# Tuning an antibody against a Pseudomonas DUF7683 protein

One lysine stands out on the target, a DUF7683 domain-containing protein from Pseudomonas: the starting antibody holds it by a salt bridge, a hydrogen bond and side-chain packing at once. Every structure and outcome here is computed, and none has been tested by experiment.

Target sequence: MSFLIMGFEKGKDELVYEHEINLSVQDLMPVMKWSEITDCIGADFPISSAQAEEISDLALVSFPAGLNLYLSSCE

Starting antibody Fv: VH: EVQLVESGAEVKKPGSSVKVSCKASGYTFTSSTIHWVRQAPGQGLEWMGGIDPYYDDTYYAQKFQGRVTITADESTSTAYMELSSLRSEDTAVYYCARLISPNGGYLDVWGQGTTVTVSS VL: QSALTQPASVSGSLGQSVTISCTGTNSDIRAGYIGSWYQQHPGKAPNLMIYETNRASGVSNRFSGSKSGNTASLTISGLQAEDEADYYCSSYKFEMRVVFGGGTKLTVL

Predicted structure:
Amino acid sequence: MSFLIMGFEKGKDELVYEHEINLSVQDLMPVMKWSEITDCIGADFPISSAQAEEISDLALVSFPAGLNLYLSSCE
Amino acid sequence: EVQLVESGAEVKKPGSSVKVSCKASGYTFTSSTIHWVRQAPGQGLEWMGGIDPYYDDTYYAQKFQGRVTITADESTSTAYMELSSLRSEDTAVYYCARLISPNGGYLDVWGQGTTVTVSS
Amino acid sequence: QSALTQPASVSGSLGQSVTISCTGTNSDIRAGYIGSWYQQHPGKAPNLMIYETNRASGVSNRFSGSKSGNTASLTISGLQAEDEADYYCSSYKFEMRVVFGGGTKLTVL
Repeated sequence: MSFLIMGFEKGKDELVYEHEINLSVQDLMPVMKWSEITDCIGADFPISSAQAEEISDLALVSFPAGLNLYLSSCE
Repeated sequence: EVQLVESGAEVKKPGSSVKVSCKASGYTFTSSTIHWVRQAPGQGLEWMGGIDPYYDDTYYAQKFQGRVTITADESTSTAYMELSSLRSEDTAVYYCARLISPNGGYLDVWGQGTTVTVSS
Repeated sequence: QSALTQPASVSGSLGQSVTISCTGTNSDIRAGYIGSWYQQHPGKAPNLMIYETNRASGVSNRFSGSKSGNTASLTISGLQAEDEADYYCSSYKFEMRVVFGGGTKLTVL
């Protein structure tokens, strides 16, 4: 299971940023407040600025400012 | 058993403030976010804001920005919502609810509601 | 905040089925991910019924949820008098934002 950060321009449904992150489900569980591994399946998760900052630090990836960010799983 | 227990009903004058408490039990307080939702008589549910005790981070609905303050005390597992500059239209039932994140996010446990009446 | 669109009221006869719809807007397609349904009886707190398409613990199998695109549906089969209540759909958006539909009053005839 791999994870993807998607960034959309505010006020639009336009994807303008997409970056795969090298983190495990276990790395993300406390950030996303998942209690079970299967909680990550079947949704695009909106992430807060605080969550995005922690994910950025953990993955060593900078995300563009000013976007609506989502965490998604990919295969 | 997960529970959220809110403080008792309040009667307030316009221009004053109210602070409602929400005591959580039966789970690790920092593992979920707490949200405040109000409902005026005969109206629908209106989200006011929320707090993530893990990050000590808060978010407010634009409508309430500047009038609402949400805080949490981890040592007592209690969240608080304070609404200032009260008006008659703030008369409502105020709920706290726990949001958990399986498959997106949903409010699985609700407090019993705190009735706040604002009258002159 | 952007509203989810629900019908104001629906009705059904005892023993029949009813479906309540909830639609997000195009501008909210990603952020309008409809994730949950709540039942509220008069004078009571809302109660979680459905999250995604799953029933919450203790909820009768007469309640089911489905999704297609940016529309979610709550179906109640075998209507009983106790099902008469207000029903709200909800989605969770960026910045911890929770959005509710306007609510649907179900009347059981």

That lysine is target Lys33. Numbering runs sequentially along each chain, without an antibody numbering scheme. Each mutant is built on the running best and compared with it.

## The CDR-L1 and CDR-H1 loops

In the predictions, light-chain I29L appears neutral. The isoleucine only grazes target Asp13 and the leucine makes no lasting contact, so little seems to be at stake.

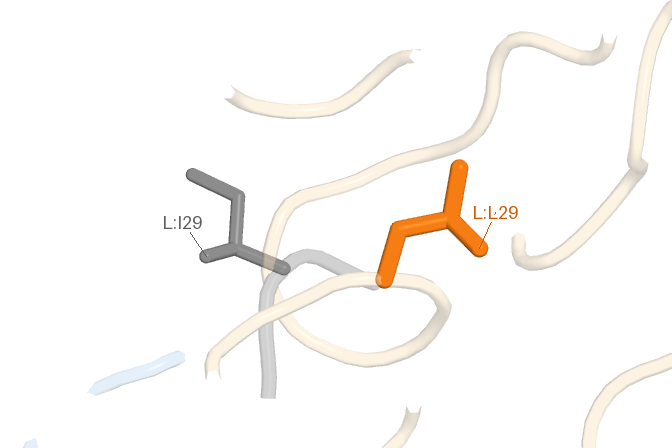
Light-chain I29L, with the old binder overlaid on the new pose, the old side chain gray and the new orange; target residues, blue elsewhere, are too distant to draw. Each close-up shows one of several predicted models, with close polar atoms joined by dashes; some don't hold up in repeat predictions, and the text doesn't count them.

Carrying heavy-chain T30E, the antibody is expected to bind much like the running best. This position hydrogen-bonds to target Lys33 through its backbone, which glutamate supplies equally well. A backbone bond between heavy-chain Asn103 and target Asp39 disappears without evident cost.

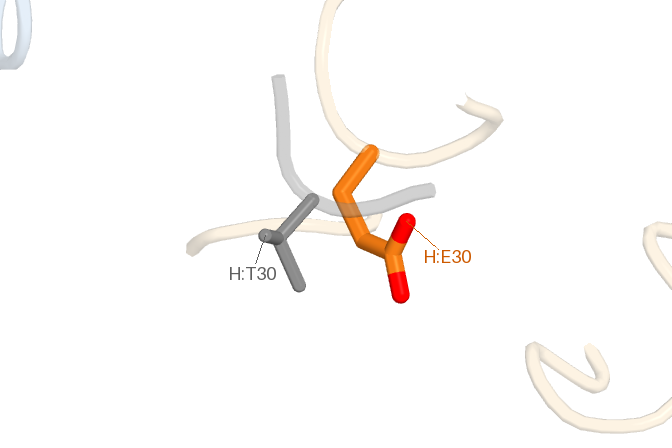
Heavy-chain T30E, with no target residue near enough to draw.

## CDR-H2 and the start of a target helix

As a result of heavy-chain D57E, predicted affinity rises, and this mutant becomes the running best. Aspartate hardly reaches target Ala50. Glutamate rests against it and hydrogen-bonds to target Ser48 and the backbone of Ser49 and Ala50, while heavy-chain Tyr59 gains a bond to Ser49. The extra methylene probably brings the carboxylate to the start of the helix, where exposed backbone amides welcome a negative charge.

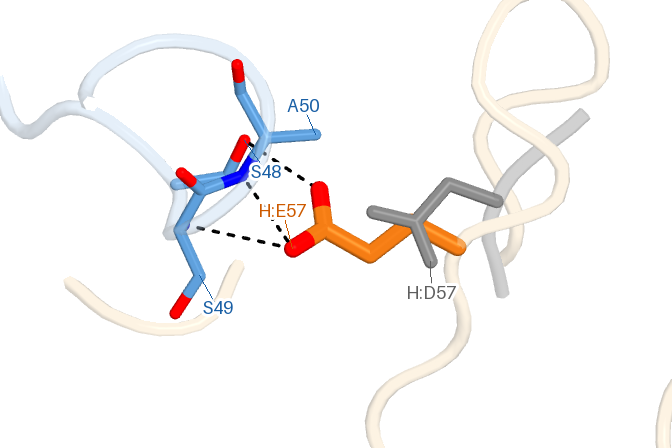
Heavy-chain D57E beside target Ser48, Ser49 and Ala50.

## Around target Asp44, Phe45 and Tyr70

Between the running best and the light-chain Y33N mutant, neither is predicted to bind better, so tyrosine stays. A glancing contact with target Phe45 gives way to an equally faint one with Asp44.

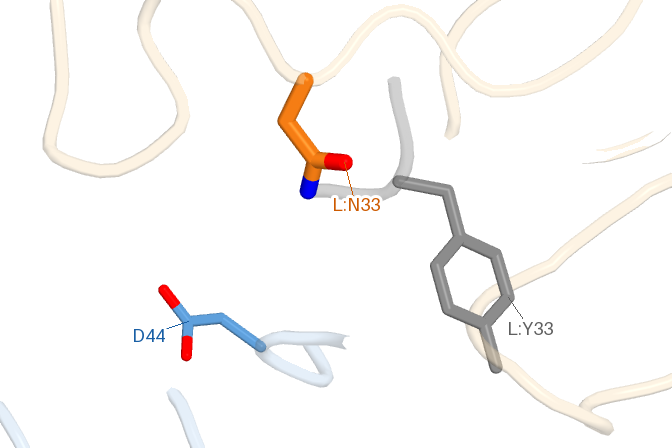
Light-chain Y33N near target Asp44, with the old binder overlaid on the new pose.

With heavy-chain N103G/light-chain A31G, modelled binding holds steady, and neither change is kept. Here heavy-chain Asn103 only brushes target Phe45, and its replacement skims Asp39, Ala43 and Phe45. The light-chain glycine gives up most of alanine's packing against target Tyr70. Their separate effects are unknown.

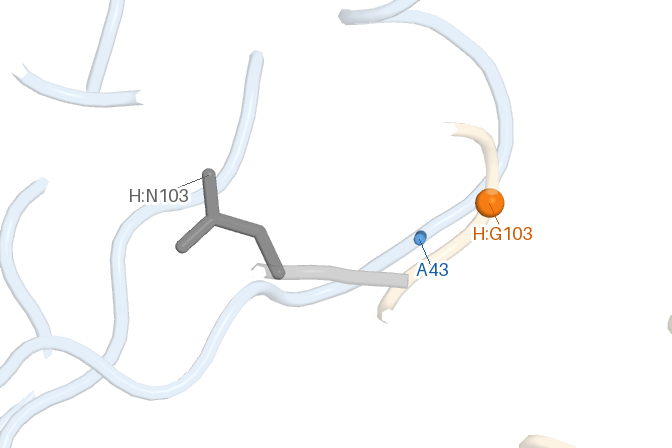
Heavy-chain N103G near target Ala43, with the old binder overlaid on the new pose.

The light-chain F94T mutant shows unchanged predicted binding and is set aside. Threonine, though smaller, lies against target Asn68 and Tyr70 as phenylalanine does. Heavy-chain Tyr59 loses its hydrogen bonds to target Ser49 with no apparent penalty.

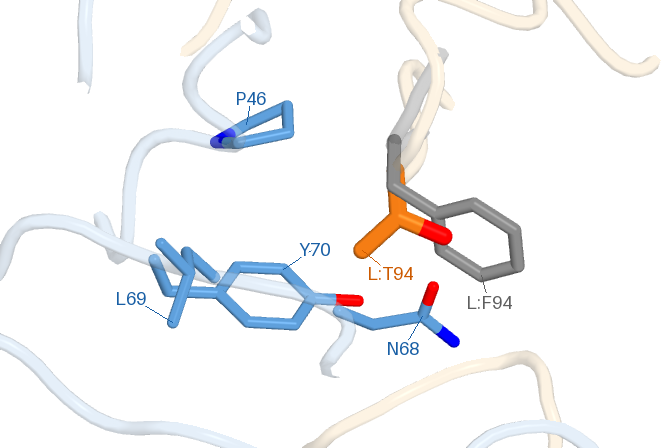
Light-chain F94T among target Pro46, Asn68, Leu69 and Tyr70.

Light-chain F94Y appears to boost computed binding and is carried forward. Phenylalanine meets target Asn68 and Tyr70, whereas tyrosine in this model packs only against Asn68. Its hydroxyl forms no identified bond, so the contacts leave the gain unexplained.

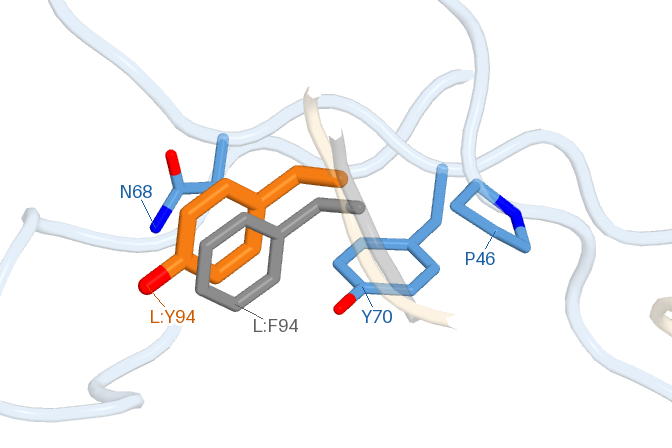
Light-chain F94Y beside target Pro46, Asn68 and Tyr70.

Carrying light-chain Y33N/K93V, the antibody is predicted to bind more strongly and becomes the running best. Before the change, light-chain Tyr33 bonds to the backbone of target Asp44 and leans on Asp44 and Tyr70; asparagine merely grazes both. Lysine and valine at position 93 each skim target Pro46 and Tyr70.

Elsewhere, light-chain Met96 settles onto target Pro46, Ile47 and Ser48, while heavy-chain Tyr59 loses its bonds to Ser49. Better seating of CDR-L3 may explain the gain. Y33N alone is neutral in an earlier background, but K93V is never isolated, so the credit belongs to the pair.

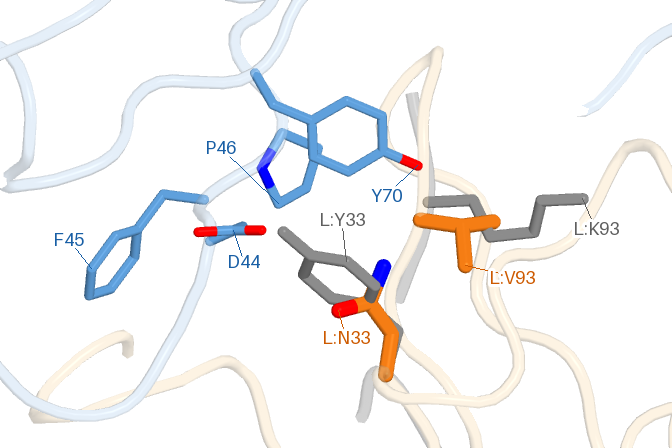
Light-chain Y33N/K93V with target Asp44, Phe45, Pro46 and Tyr70.

As a result of light-chain I34Y, modelled affinity increases, and the change is kept. Neither side chain makes steady contact with the target. The backbone of light-chain Ser27 gains a hydrogen bond to target Asp13, suggesting that the larger ring acts indirectly by shaping CDR-L1.

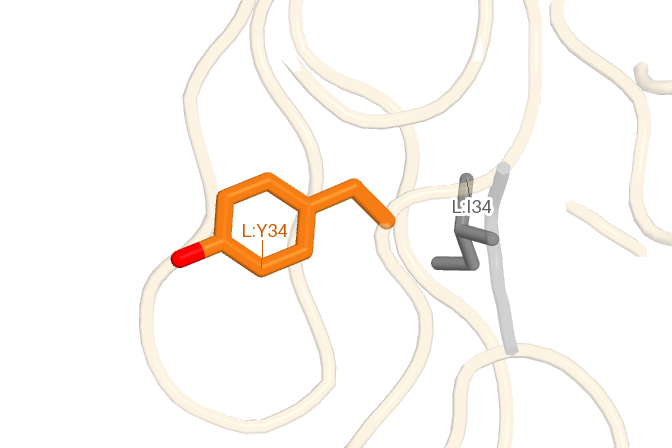
Light-chain I34Y, with the old binder overlaid on the new pose and no target residue near enough to draw.

## The CDR-H3 and CDR-L3 loops

Between the running best and the heavy-chain N103E mutant, the better predicted binder is the running best. Asparagine now packs against target Asp39 and hydrogen-bonds to the backbone of Thr38 and Ile41. Glutamate retains only the backbone-to-backbone bond with Asp39. Since glycine is tolerated in the earlier double mutant, lost contacts may matter less than placing a negative charge beside an aspartate.

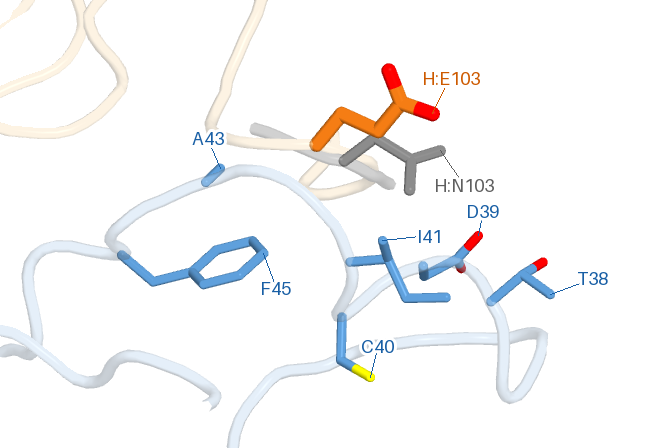
Heavy-chain N103E among target residues including Thr38, Asp39 and Ile41.

With light-chain Y92F, predicted binding stays level, and tyrosine remains. Both rings lie against target Pro46, a common pairing of aromatic and proline, so the hydroxyl seems dispensable.

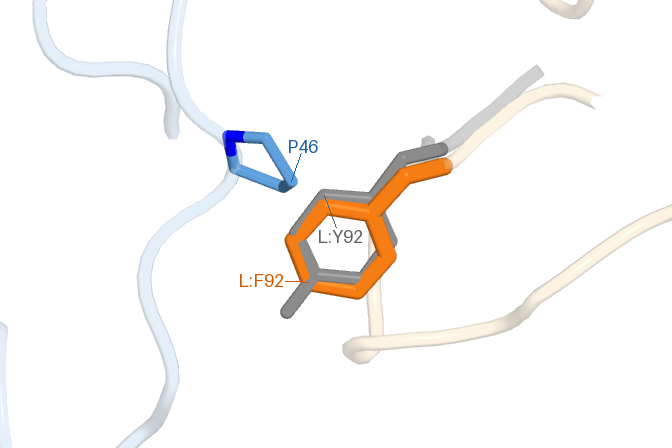
Light-chain Y92F beside target Pro46.

The light-chain Y94M mutant shows reduced computed binding and is dropped. Like tyrosine in the running best, methionine contacts target Asn68 and Tyr70 and bonds to Tyr70 through its backbone. However, light-chain Arg30 loses its packing against Tyr70, and light-chain Glu95 its salt bridge to target Lys10. Tyrosine may position the surrounding loops better, although a ring alone seems insufficient, given that phenylalanine only matches threonine.

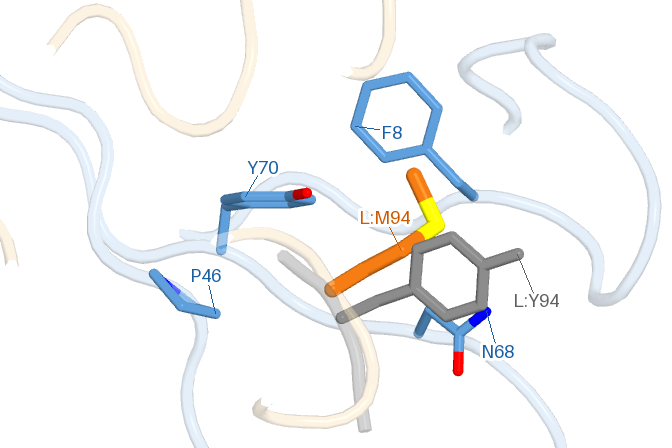
Light-chain Y94M among target Phe8, Pro46, Asn68 and Tyr70.

In the predictions, heavy-chain G104M compromises binding severely, so glycine stays. Glycine lightly touches target Ala43 and Phe45. Methionine presses against Ala43, but neighboring heavy-chain Asn103 loses its packing with target Asp39 and its bonds to Thr38 and Ile41. The added bulk probably displaces a closely fitted loop, and a new salt bridge from light-chain Arg30 to target Asp13 does not compensate.

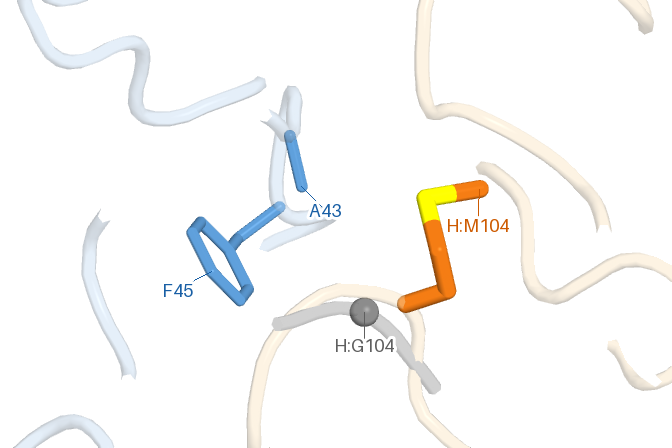
Heavy-chain G104M beside target Ala43 and Phe45.

## The target's Ala50 helix and Asp44 loop

Carrying heavy-chain E57D, the antibody is expected to bind far more weakly than the running best, so glutamate stays. The hydrogen bonds to target Ser48, Ser49 and Ala50 vanish, leaving a faint touch on Ala50. Because the charge is unchanged, reach is the likely reason.

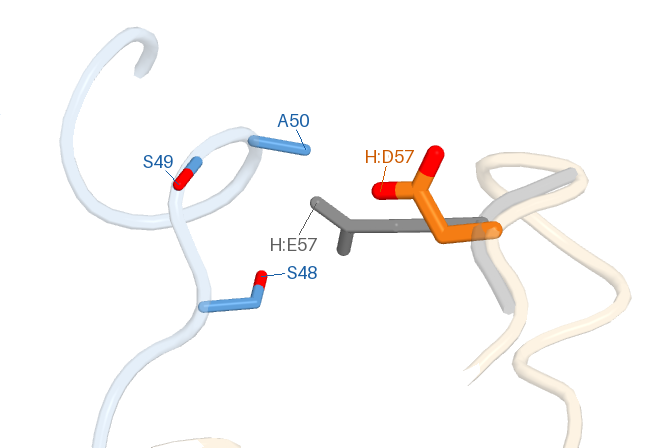
Heavy-chain E57D beside target Ser48, Ser49 and Ala50.

As a result of light-chain N33S, predicted affinity is neither gained nor lost, and asparagine remains. In the running best it rests on target Asp44 and bonds to that residue's backbone. Serine makes no stable contact, and the bond from light-chain Ser27 to target Asp13 also goes. These bonds seem to contribute little, which cautions against crediting the latter for the I34Y gain.

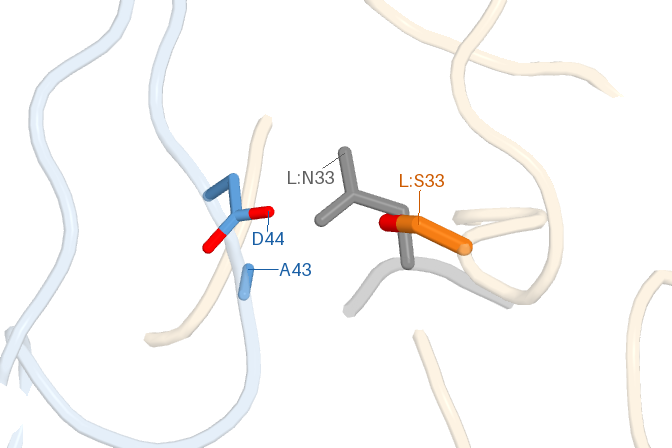
Light-chain N33S near target Ala43 and Asp44.

Between the running best and the heavy-chain Y55N mutant, the running best is predicted to bind better by a wide margin. Tyrosine spreads across target Ala50, Gln51 and Glu54 and hydrogen-bonds to Glu54. Asparagine scarcely reaches Ala50 and is probably too small to cover this helix face. Heavy-chain Asn103 also loses its packing against target Asp39.

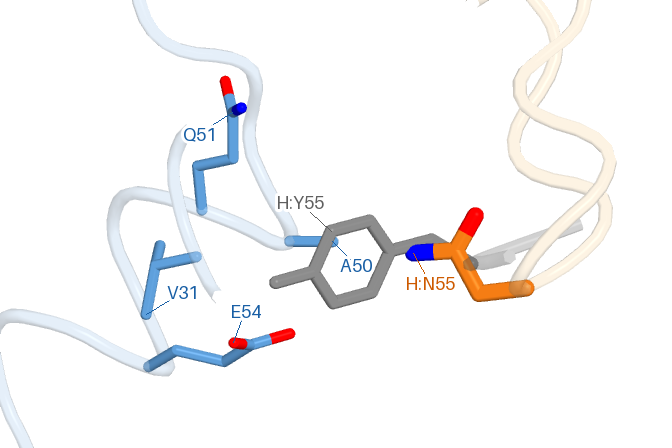
Heavy-chain Y55N with target Val31, Ala50, Gln51 and Glu54.

## The interface as a whole

The best design combines heavy-chain D57E with light-chain Y33N/I34Y/K93V/F94Y. It is predicted to bind far better than the start, and its interface is modelled with confidence.

Final antibody Fv: VH: EVQLVESGAEVKKPGSSVKVSCKASGYTFTSSTIHWVRQAPGQGLEWMGGIDPYYDETYYAQKFQGRVTITADESTSTAYMELSSLRSEDTAVYYCARLISPNGGYLDVWGQGTTVTVSS VL: QSALTQPASVSGSLGQSVTISCTGTNSDIRAGNYGSWYQQHPGKAPNLMIYETNRASGVSNRFSGSKSGNTASLTISGLQAEDEADYYCSSYVYEMRVVFGGGTKLTVL

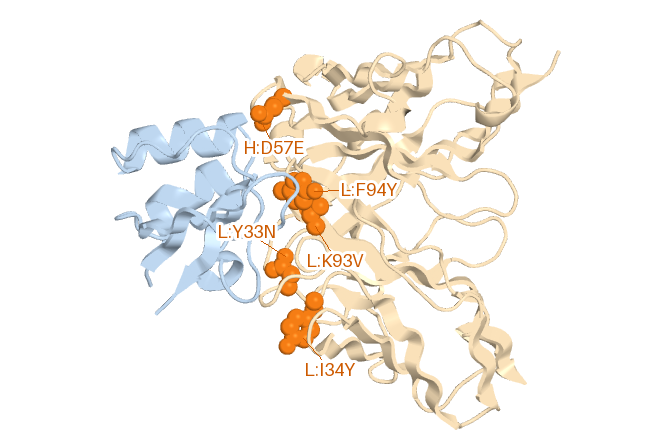
The final complex, with the target pale blue, the antibody pale orange and side chains that differ from the start as orange spheres.

The predictions favor a firm hold on the target helix beginning at Ser49: heavy-chain Glu57 to reach its backbone and heavy-chain Tyr55 to cover its face. In CDR-H3, they favor tiny Gly104 and an uncharged residue such as asparagine at 103. In the light chain, they prefer tyrosine at 94 and 34, along with the Asn33/Val93 pair, and accept serine at 33 or phenylalanine at 92.

The best design also retains salt bridges from heavy-chain Asp52 to target Lys33, light-chain Arg30 to target Asp44, and light-chain Glu95 to target Lys10, though no mutant changes those residues directly. The changes the predictions disfavor are shortening heavy-chain 55 or 57, adding bulk at heavy-chain 104, placing an acid at heavy-chain 103, and trading light-chain Tyr94 for methionine.